# Designing an antibody Fv against a Chlorobaculum HD domain-containing protein

Target (residues unprefixed): MKADNEQVSMADALIDPWLSVIGRDFEGYRNHCRRVFLFGCALAGKDGDNQQKIAIAAAYHDLGIWTDGTFDYLGPSKRLARAYLESIGKTDWADEIEAMIENHHKLGPWSCNPAWLVEPFRQADWIDVTFGARNFGLPRRYILEIQGRYPNAGYHPALARLTFERMKTHPKDPLPMFKW

Starting Fv (heavy chain H: and light chain L:, each numbered sequentially): VH: QVQLLESGGKLVKPGGSLRLSCAASGFTFSDSAMIWIRQAPGKGLEWISYIFPKSDRTIYADSLMGRFTISRDNAKNSLYLQMNSLRTEDTAVYYCAREIFRRVGGRYVYSLIPHWGQGTLVTVSS VL: DIVMTQSPLSLPVTPGEPASISCRSSQSLLNGNGNNLLEWYLQKPGQSPQLLIYLASNRFSGVPDRFSGSGSGTDFTLKISRVEAEDAGVYYCMQTDSALSTFGGGTKVEIK

Backbone model:
């Protein structure tokens, strides 16, 4: 498990600059990103550029919630991820990482371009938001270890709070990020 | 070469206490979950306790009724089992075991228990 | 708890003959990626258990090819194509689906 700690620092380096923007929800979001990153690496494998791509997708996938103050966060999150990729000279990854962000909350599997990390990343996020109730074949004790190492820290309550606040202004569209 | 060596098994009277140890070598101890498994004389194997490598979580078989405590000292590469309020039915060989995670087909993670100690005998008798 | 039931309890075998051991689980061990979370162990007399088969059908490193595992869902079988004297011992199946694993009751293989 030492290699897992080194991997998590890769995700942390991408998330930590957003501390002031995320504010009170920072610890919860960072731990969510850490868990999704580790689940994604477990599902996809660690070869090639997988770790870096999953770390970028994890750090940015919900970020629009705080940067733009909206539960319509997929557009803002993709925009921020593309800007980051341009800043590091990896624009050739942009279509894949935007697809990872766009599809991470969908209920059904993504099967277009199976060489991309979209499906492993989608599964990783579903493992986390369901507290491991959907495991996609990862061992239960493996999921439990990651959940214990990086506790929820208010992430799921924050999602519930943000959903409730949106219901006050969009009562018929409280969860706009789900695009079936 | 992975080695696990249990110690501390002995004759104890009912109601007594005993601490088992397991010395580990040949792997990064702090990266592995560790397990206690016991086998009563002439009986099968029973998984009794599990400790995660770095989280503070532990899992116990319900049959222990809170009487045993698993712990680890990662600096000493050691696993422990504190057994209290011992009963005659706790008479068994106690094995220390190591869980590892591997991949099938390059993708799917699964668990294995390939490394076991030789066991230490605990006898609870008046 | 997932209950694991083995049969037979005892299996006397003539050297060179095949052996077959059955294991049944109280619920399906087939996971969402198509793998069966079932392992087989051998405990030779006076020894600790050793891993033989993982994911129902994969031989662990160093295990002879006379050992094979099959089955899916709730019903699993371990076969030894030609039993050797060194194969004597107690065979256990174990599920790995729950937070604590459970073993079957064991099948004692005796060489006649």
């Amino acid at each position: 498990m030492k290699a897992d700690n080194e991997q998590v620092s890769m995700a942390d380096a991408l998330i930590d600059p957003w501390l002031s923007v995320i504010g009170r929800d920072f610890e919860g979001y960072r731990n969510h990103c850490r868990r999704v990153f580790l689940f994604g690496c477990a599902l996809a494998g660690k070869d090639g550029d997988n770790q870096q791509k999953i770390a970028i997708a994890a750090a940015y996938h919900d970020l629009g919630i705080w940067t733009d103050g909206t539960f319509d966060y997929l557009g803002p999150s993709k925009r921020l991820a593309r800007a980051y990729l341009e800043s590091i000279g990896k624009t050739d990854w942009a279509d894949e990482i935007e697809a990872m962000i766009e599809n991470h909350h969908k209920l059904g599997p993504w099967s277009c371009n199976p060489a991309w990390l979209v499906e492993p990343f989608r599964q990783a996020d579903w493992i986390d938001v369901t507290f491991g109730a959907r495991n996609f074949g990862l061992p239960r004790r493996y999921i439990l270890e990651i959940q214990g190492r990086y506790p929820n820290a208010g992430y799921h309550p924050a999602l519930a709070r943000l959903t409730f606040e949106r219901m006050k202004t969009h009562p018929k569209d409280p969860l706009p990020m789900f695009k079936w | 070469q992975v080695q696990l060596l249990e110690s501390g098994g002995k004759l104890v009277k009912p109601g007594g206490s005993l601490r088992l140890s397991c010395a580990a070598s040949g792997f990064t101890f702090s990266d592995s979950a560790m397990i206690w498994i016991r086998q009563a004389p002439g009986k099968g194997l029973e998984w009794i306790s599990y400790i995660f490598p770095k989280s503070d979580r532990t899992i116990y078989a319900d049959s222990l009724m809170g009487r045993f405590t698993i712990s680890r000292d990662n600096a000493k590469n050691s696993l422990y089992l504190q057994m209290n309020s011992l009963r005659t039915e706790d008479t068994a060989v106690y094995y220390c075991a190591r869980e590892i995670f591997r991949r099938v087909g390059g993708r799917y993670v699964y668990s294995l228990i390939p490394h076991w100690g030789q066991g230490t005998l605990v006898t609870v008798s008046s | 708890d997932i209950v694991m039931t083995q049969s037979p309890l005892s299996l006397p075998v003539t050297p060179g003959e095949p052996a077959s051991i059955s294991c049944r689980s109280s619920q399906s061990l087939l996971n969402g990626n198509g793998n069966n979370l079932l392992e087989w162990y051998l405990q030779k007399p006076g020894q600790s258990p050793q891993l033989l088969i993982y994911l129902a059908s994969n031989r662990f490193s160093g295990v002879p090819d006379r050992f094979s595992g099959s089955g899916s869902g709730t019903d699993f079988t371990l076969k030894i194509s030609r039993v050797e004297a060194e194969d004597a011992g107690v065979y256990y199946c174990m599920q790995t689906d729950s937070a604590l694993s459970t073993f079957g009751g064991g099948t004692k293989v005796e060489i006649k």

All structures and binding changes here are computed predictions, not experimental observations.

## Variant 1

What is expected from H:phenylalanine 52 to tryptophan? Binding is likely far weaker than in the starting design. H:Phe52, in CDR-H2, rests against target Arg141, Leu144 and Glu145, whereas the variant cannot be placed reliably. The larger ring may not fit this snug site.

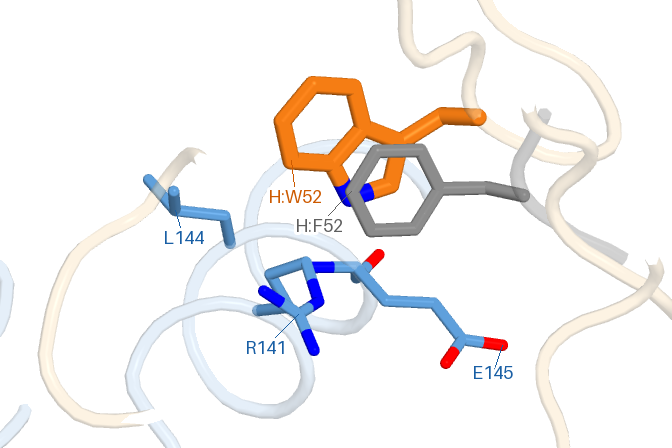
H:phenylalanine 52 to tryptophan beside Arg141, Leu144 and Glu145, with the old side chain gray, the new one orange and the target blue. Only one of the repeated predictions is pictured each time, with dashes for its possible hydrogen bonds; the text goes by what most predictions agree on, which may be fewer bonds.

## Variant 2

How does H:arginine 57 to isoleucine affect predicted binding? Very negatively. H:Arg57, also in CDR-H2, hydrogen-bonds to the Leu144 backbone and lies against Leu144 and Gly148. Isoleucine has neither the reach nor a side-chain donor, which may explain why no dependable binding arrangement emerges.

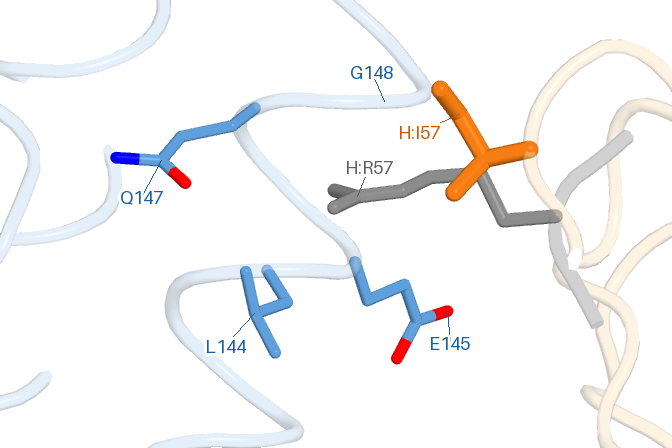
H:arginine 57 to isoleucine near Leu144, Glu145, Gln147 and Gly148.

## Variant 3

Suppose we combine H:tyrosine 50 to aspartate, H:glycine 106 to phenylalanine and L:asparagine 33 to isoleucine. Is this a poorer binder? Yes, a much poorer one is predicted, with its position on the target uncertain. Originally H:Tyr50 leans on Arg141, H:Gly106 grazes Gly45, and L:Asn33 brushes Phe136 and Gly137. Losing the ring is a plausible cause, but the three effects cannot be separated.

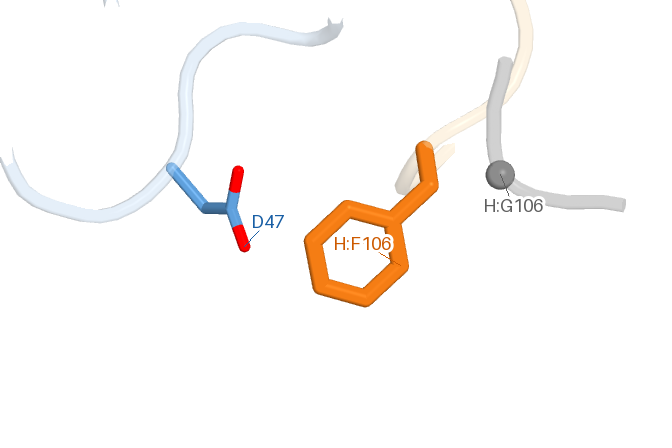
H:glycine 106 to phenylalanine near Asp47.

## Variant 4

Does computed binding rise after H:tyrosine 50 to alanine? No, it falls sharply. Alanine keeps no stable contact where the CDR-H2 tyrosine lay against Arg141. H:Ile59 now meets that arginine and L:Asn33 bonds to the Phe136 backbone, while H:Val109 leaves Leu138. These gains apparently cannot replace an aromatic ring, a good partner for arginine's flat, charged end.

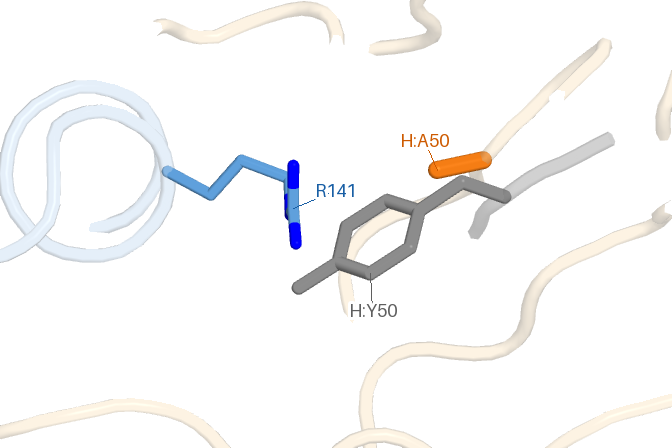
H:tyrosine 50 to alanine beside Arg141.

## Variant 5

If only improvements are worth making, does H:aspartate 31 to asparagine qualify, together with H:phenylalanine 101 to valine and L:serine 101 to alanine? It does not; predicted binding drops steeply, and the modelled complex is unreliable. Beforehand, H:Asp31 touches Lys2, H:Phe101 covers Pro139, Arg141 and Tyr142, and L:Ser101 hydrogen-bonds to Arg141. A charge, a ring and a hydroxyl disappear at once, and any could matter.

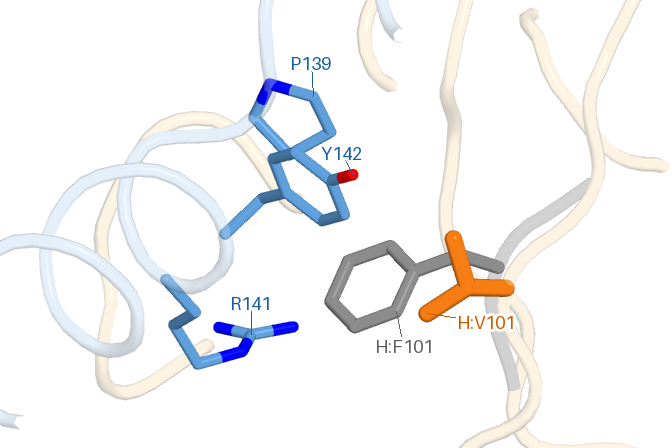
H:phenylalanine 101 to valine, overlaid on the earlier design's pose, beside Pro139, Arg141 and Tyr142.

## Variant 6

What should we expect from H:arginine 107 to tryptophan? Binding is likely impaired. This CDR-H3 arginine only skims Ala42, Leu43 and Pro120, and tryptophan likewise skims the stretch from Ala42 to Gly45. Elsewhere, H:Lys54 loses contact with Arg149. The added bulk finds no firm seat, though these contacts do not clearly explain the decline.

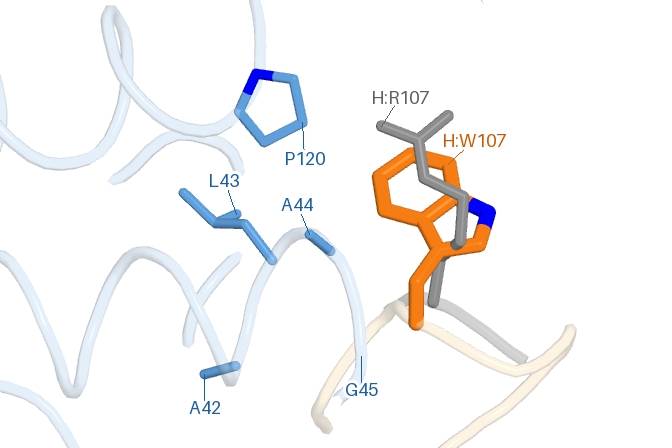
H:arginine 107 to tryptophan near Ala42, Leu43, Ala44, Gly45 and Pro120.

## Variant 7

How does binding respond to H:serine 111 to glutamate? Very poorly, by prediction, with no convincing placement on the target. H:Ser111 sits in CDR-H3, just within reach of Pro139 and Arg141. An acid near arginine looks attractive, but H:Glu99 already forms that salt bridge. A second one may crowd the site or bury an unpaired charge.

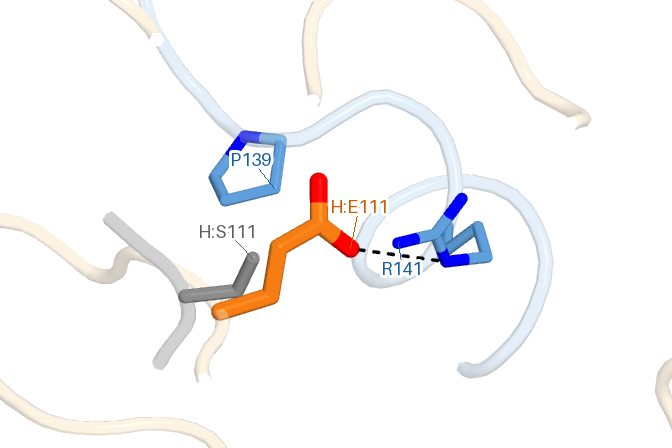
H:serine 111 to glutamate beside Pro139 and Arg141.

## Variant 8

Would H:arginine 57 to glutamine, H:arginine 103 to glutamate and L:aspartate 97 to leucine make a poorer binder? Yes, the prediction is poorer. H:Gln57 loses the bond to the Leu144 backbone. H:Glu103 trades bonds to the Cys41 and Ala42 backbone for a salt bridge with Lys46, while L:Leu97 keeps a backbone bond to Arg140.

H:Gly106 also gains a backbone bond to Lys46, but H:Asp31 leaves Lys2 and H:Ser55 leaves Gly148. The new bonds seem not to repay the losses, although no single edit can be blamed.

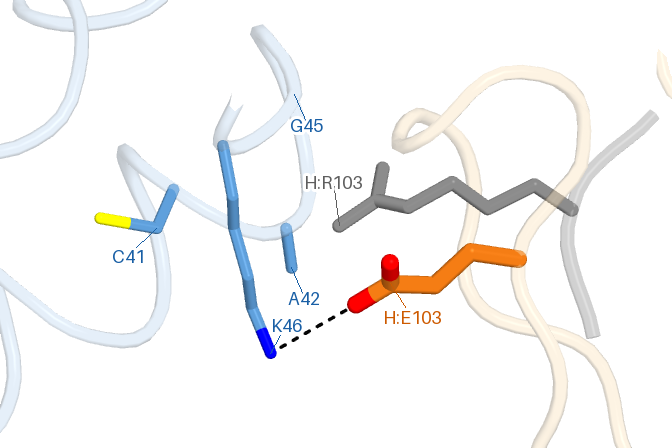
H:arginine 103 to glutamate near Cys41, Ala42, Gly45 and Lys46.

## Variant 9

Does binding rise with H:serine 55 to tryptophan, H:arginine 103 to tyrosine and L:serine 101 to lysine? No, it is predicted to fall far, leaving the binding mode unresolved. All three original residues make hydrogen bonds: H:Ser55 to Glu145, H:Arg103 to the Cys41 and Ala42 backbone, and L:Ser101 to Arg141. Any of the replacements could disrupt its site.

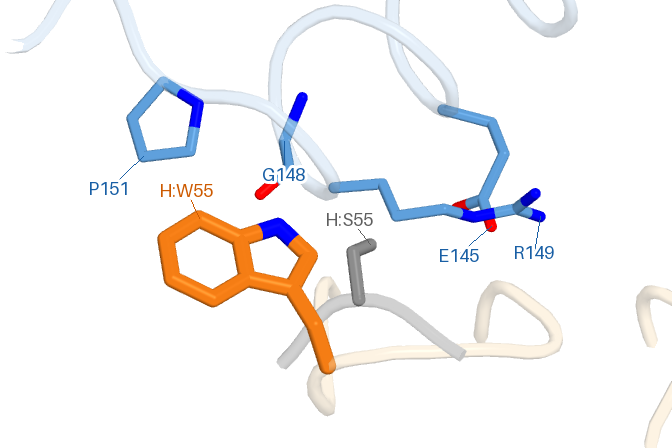
H:serine 55 to tryptophan, overlaid on the earlier design's pose, near Glu145, Gly148, Arg149 and Pro151.

## Variant 10

Does L:serine 101 to lysine, taken alone, qualify as an improvement? It does not; expected binding goes far down, again without a trustworthy placement. The small CDR-L3 hydroxyl that bonds to Arg141 becomes a long, positive side chain, probably bringing both crowding and repulsion. This edit could account for variant 9 by itself, so the other two edits there remain unjudged.

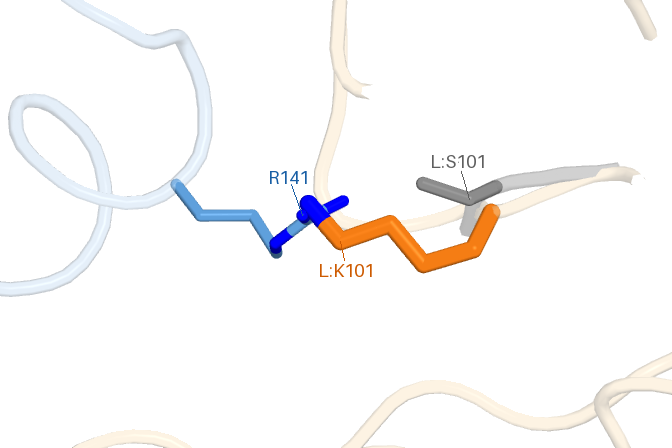
L:serine 101 to lysine, overlaid on the earlier design's pose, beside Arg141.

## Variant 11

What is the expected outcome of H:proline 53 to alanine? Binding is likely improved. H:Pro53, in CDR-H2, simply rests against Glu145, whereas alanine makes a backbone hydrogen bond to it. Proline has no backbone NH, so freeing that donor plausibly explains the gain. The backbones of H:Lys54 and H:Ser55 also bond to Glu145 in this design, which becomes the best design so far.

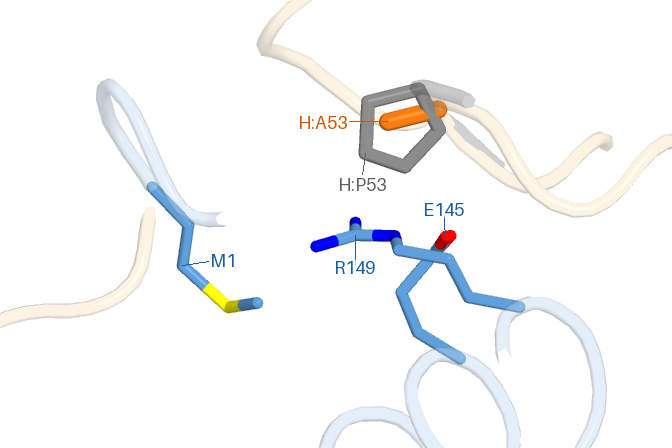
H:proline 53 to alanine near Met1, Glu145 and Arg149.

## Variant 12

With H:Ala53 in place, how do H:tyrosine 50 to tryptophan, H:serine 55 to tyrosine and L:alanine 99 to glutamate affect binding? The predicted effect is strongly negative. H:Trp50 keeps Arg141 and reaches Glu145, while L:Glu99 keeps its backbone bond to Arg141 and adds contact with Arg140 and Leu144.

However, positions H:54 and H:55 lose their backbone bonds to Glu145, H:Phe52 shifts from Arg141 toward Gly148, and H:Lys54 faces the like charge of Arg149. The combined bulk may push CDR-H2 out of position.

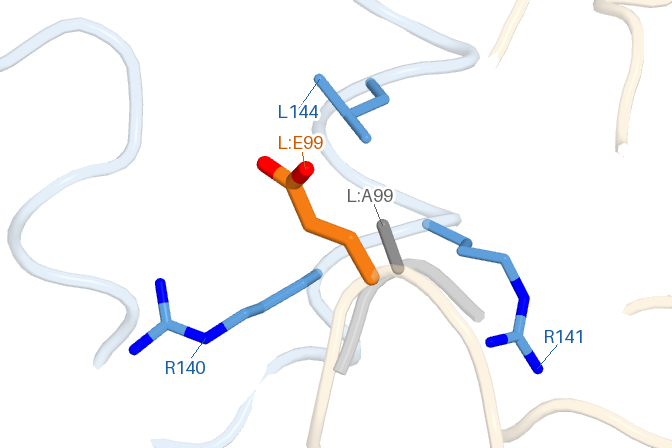
L:alanine 99 to glutamate beside Arg140, Arg141 and Leu144.

## Variant 13

Suppose we make H:tyrosine 50 to phenylalanine, H:phenylalanine 52 to glycine and H:serine 55 to tyrosine. Is the binder poorer? Yes, far poorer in the prediction. H:Phe50 still meets Arg141, but H:Gly52 only grazes Glu145, and H:Tyr55 gives up both Glu145 and Gly148.

H:Lys54 loses its bond to Glu145, and H:Arg103 its bond to Ala42. New contacts, such as H:Ile59 with Leu144, apparently do not compensate. The missing H:Phe52 ring is a reasonable suspect, but its effect is not isolated.

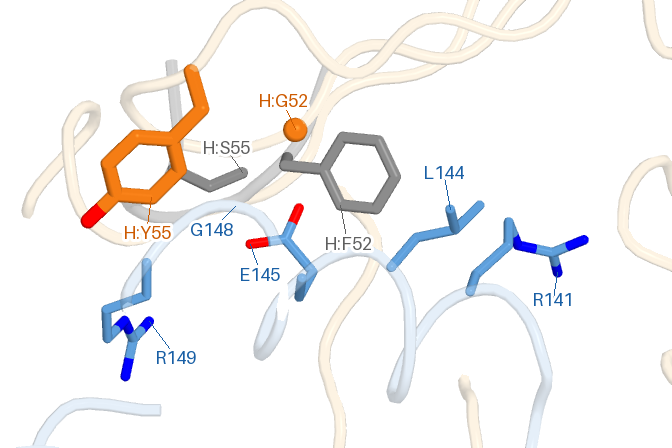
H:phenylalanine 52 to glycine and H:serine 55 to tyrosine near Arg141, Leu144, Glu145, Gly148 and Arg149.

## Variant 14

Does binding rise after H:lysine 54 to histidine, H:valine 109 to leucine and H:tyrosine 110 to isoleucine? Yes, it is predicted to rise. H:His54 keeps the backbone bond to Glu145 and nestles against both Glu145 and Arg149. Being mostly neutral, it may suit Arg149 better than lysine does.

In CDR-H3, H:Leu109 keeps Pro139 and Tyr142 but leaves Ala42, and H:Ile110 only brushes Pro139, as tyrosine did. H:Phe52 loses Arg141, and H:Ser55 its bond to Glu145. The credit belongs to the set, and all three edits join H:Ala53 in the best design so far.

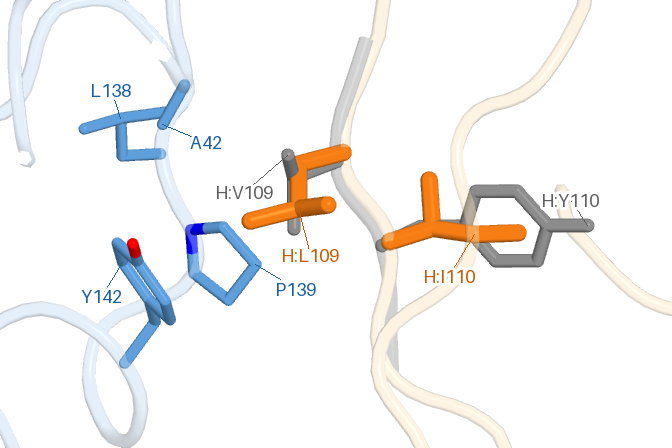
H:valine 109 to leucine and H:tyrosine 110 to isoleucine near Ala42, Leu138, Pro139 and Tyr142.

## Variant 15

Does H:tyrosine 108 to histidine earn a place by improving binding? It does not; predicted binding is about flat. Neither side chain at this CDR-H3 position holds a lasting target contact, which probably explains the tolerance. H:Asp31 picks up Met1 without evident benefit, and H:Tyr108 stays.

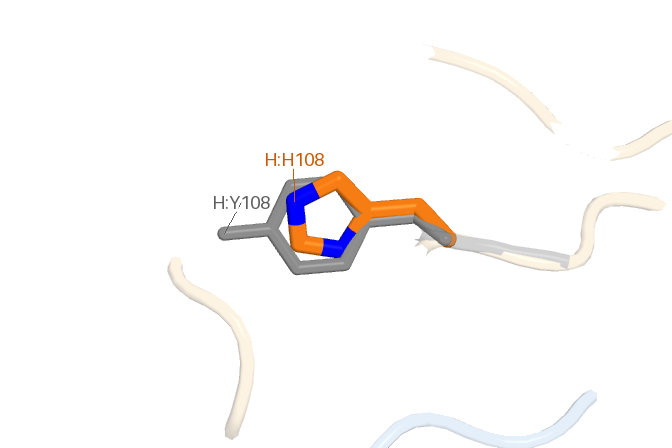
H:tyrosine 108 to histidine, with no target residue close enough to draw.

## Variant 16

What is expected from H:serine 55 to aspartate, H:arginine 107 to tyrosine and H:isoleucine 110 to tyrosine? Binding is likely impaired relative to the best design so far. H:Asp55 touches Gly148 as serine does, gaining no salt bridge with nearby Arg149. H:Tyr107 and H:Tyr110 remain as peripheral as their predecessors, and H:Arg57 loses Gly148. These small differences leave the cause unclear.

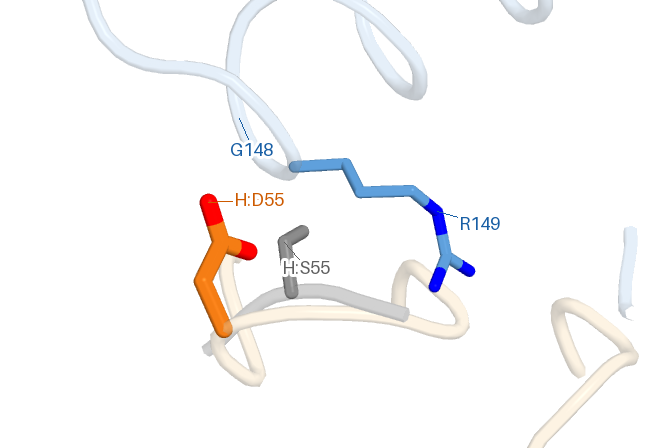
H:serine 55 to aspartate near Gly148 and Arg149.

## The final design

Variant 14 is the best overall, carrying H:Ala53, H:His54, H:Leu109 and H:Ile110. Its interface is confidently modelled, and its predicted binding is far better than at the start.

Final sequence: VH: QVQLLESGGKLVKPGGSLRLSCAASGFTFSDSAMIWIRQAPGKGLEWISYIFAHSDRTIYADSLMGRFTISRDNAKNSLYLQMNSLRTEDTAVYYCAREIFRRVGGRYLISLIPHWGQGTLVTVSS VL: DIVMTQSPLSLPVTPGEPASISCRSSQSLLNGNGNNLLEWYLQKPGQSPQLLIYLASNRFSGVPDRFSGSGSGTDFTLKISRVEAEDAGVYYCMQTDSALSTFGGGTKVEIK

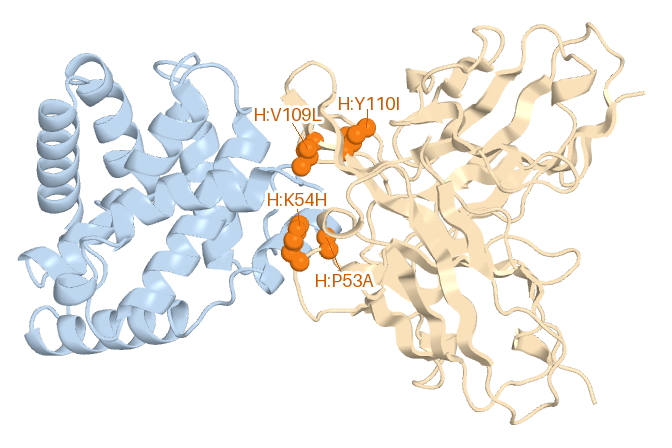
The final complex, with the target pale blue, the binder pale orange and side chains that differ from the start as orange spheres.

## What the target wants from a binder

The predictions favor surrounding Arg141 with aromatic rings (H:Trp47, H:Tyr50, H:Phe101), one acid (H:Glu99) and small hydroxyls (H:Ser111, L:Ser101). The backbone of L:Asp97, L:Ser98 and L:Ala99 adds hydrogen bonds to Arg140 and Arg141.

Along the same target helix, they favor H:Phe52 against Leu144 and Glu145, with a free backbone NH at H:53. H:Arg57 and H:Arg103 supply long donors that reach the target backbone at Leu144 and at Cys41 and Ala42. Histidine at H:54 beside Arg149 and leucine at H:109 over Pro139 and Tyr142 are supported only as a set with H:Ile110.

The predictions argue against stripping the ring from H:50, enlarging H:52, replacing H:Arg57 with a shorter side chain, or putting long charged residues at H:111 or L:101. An aromatic at H:107 brings no predicted benefit, and every replacement of H:Ser55 belongs to a poorer variant, though none is tested alone.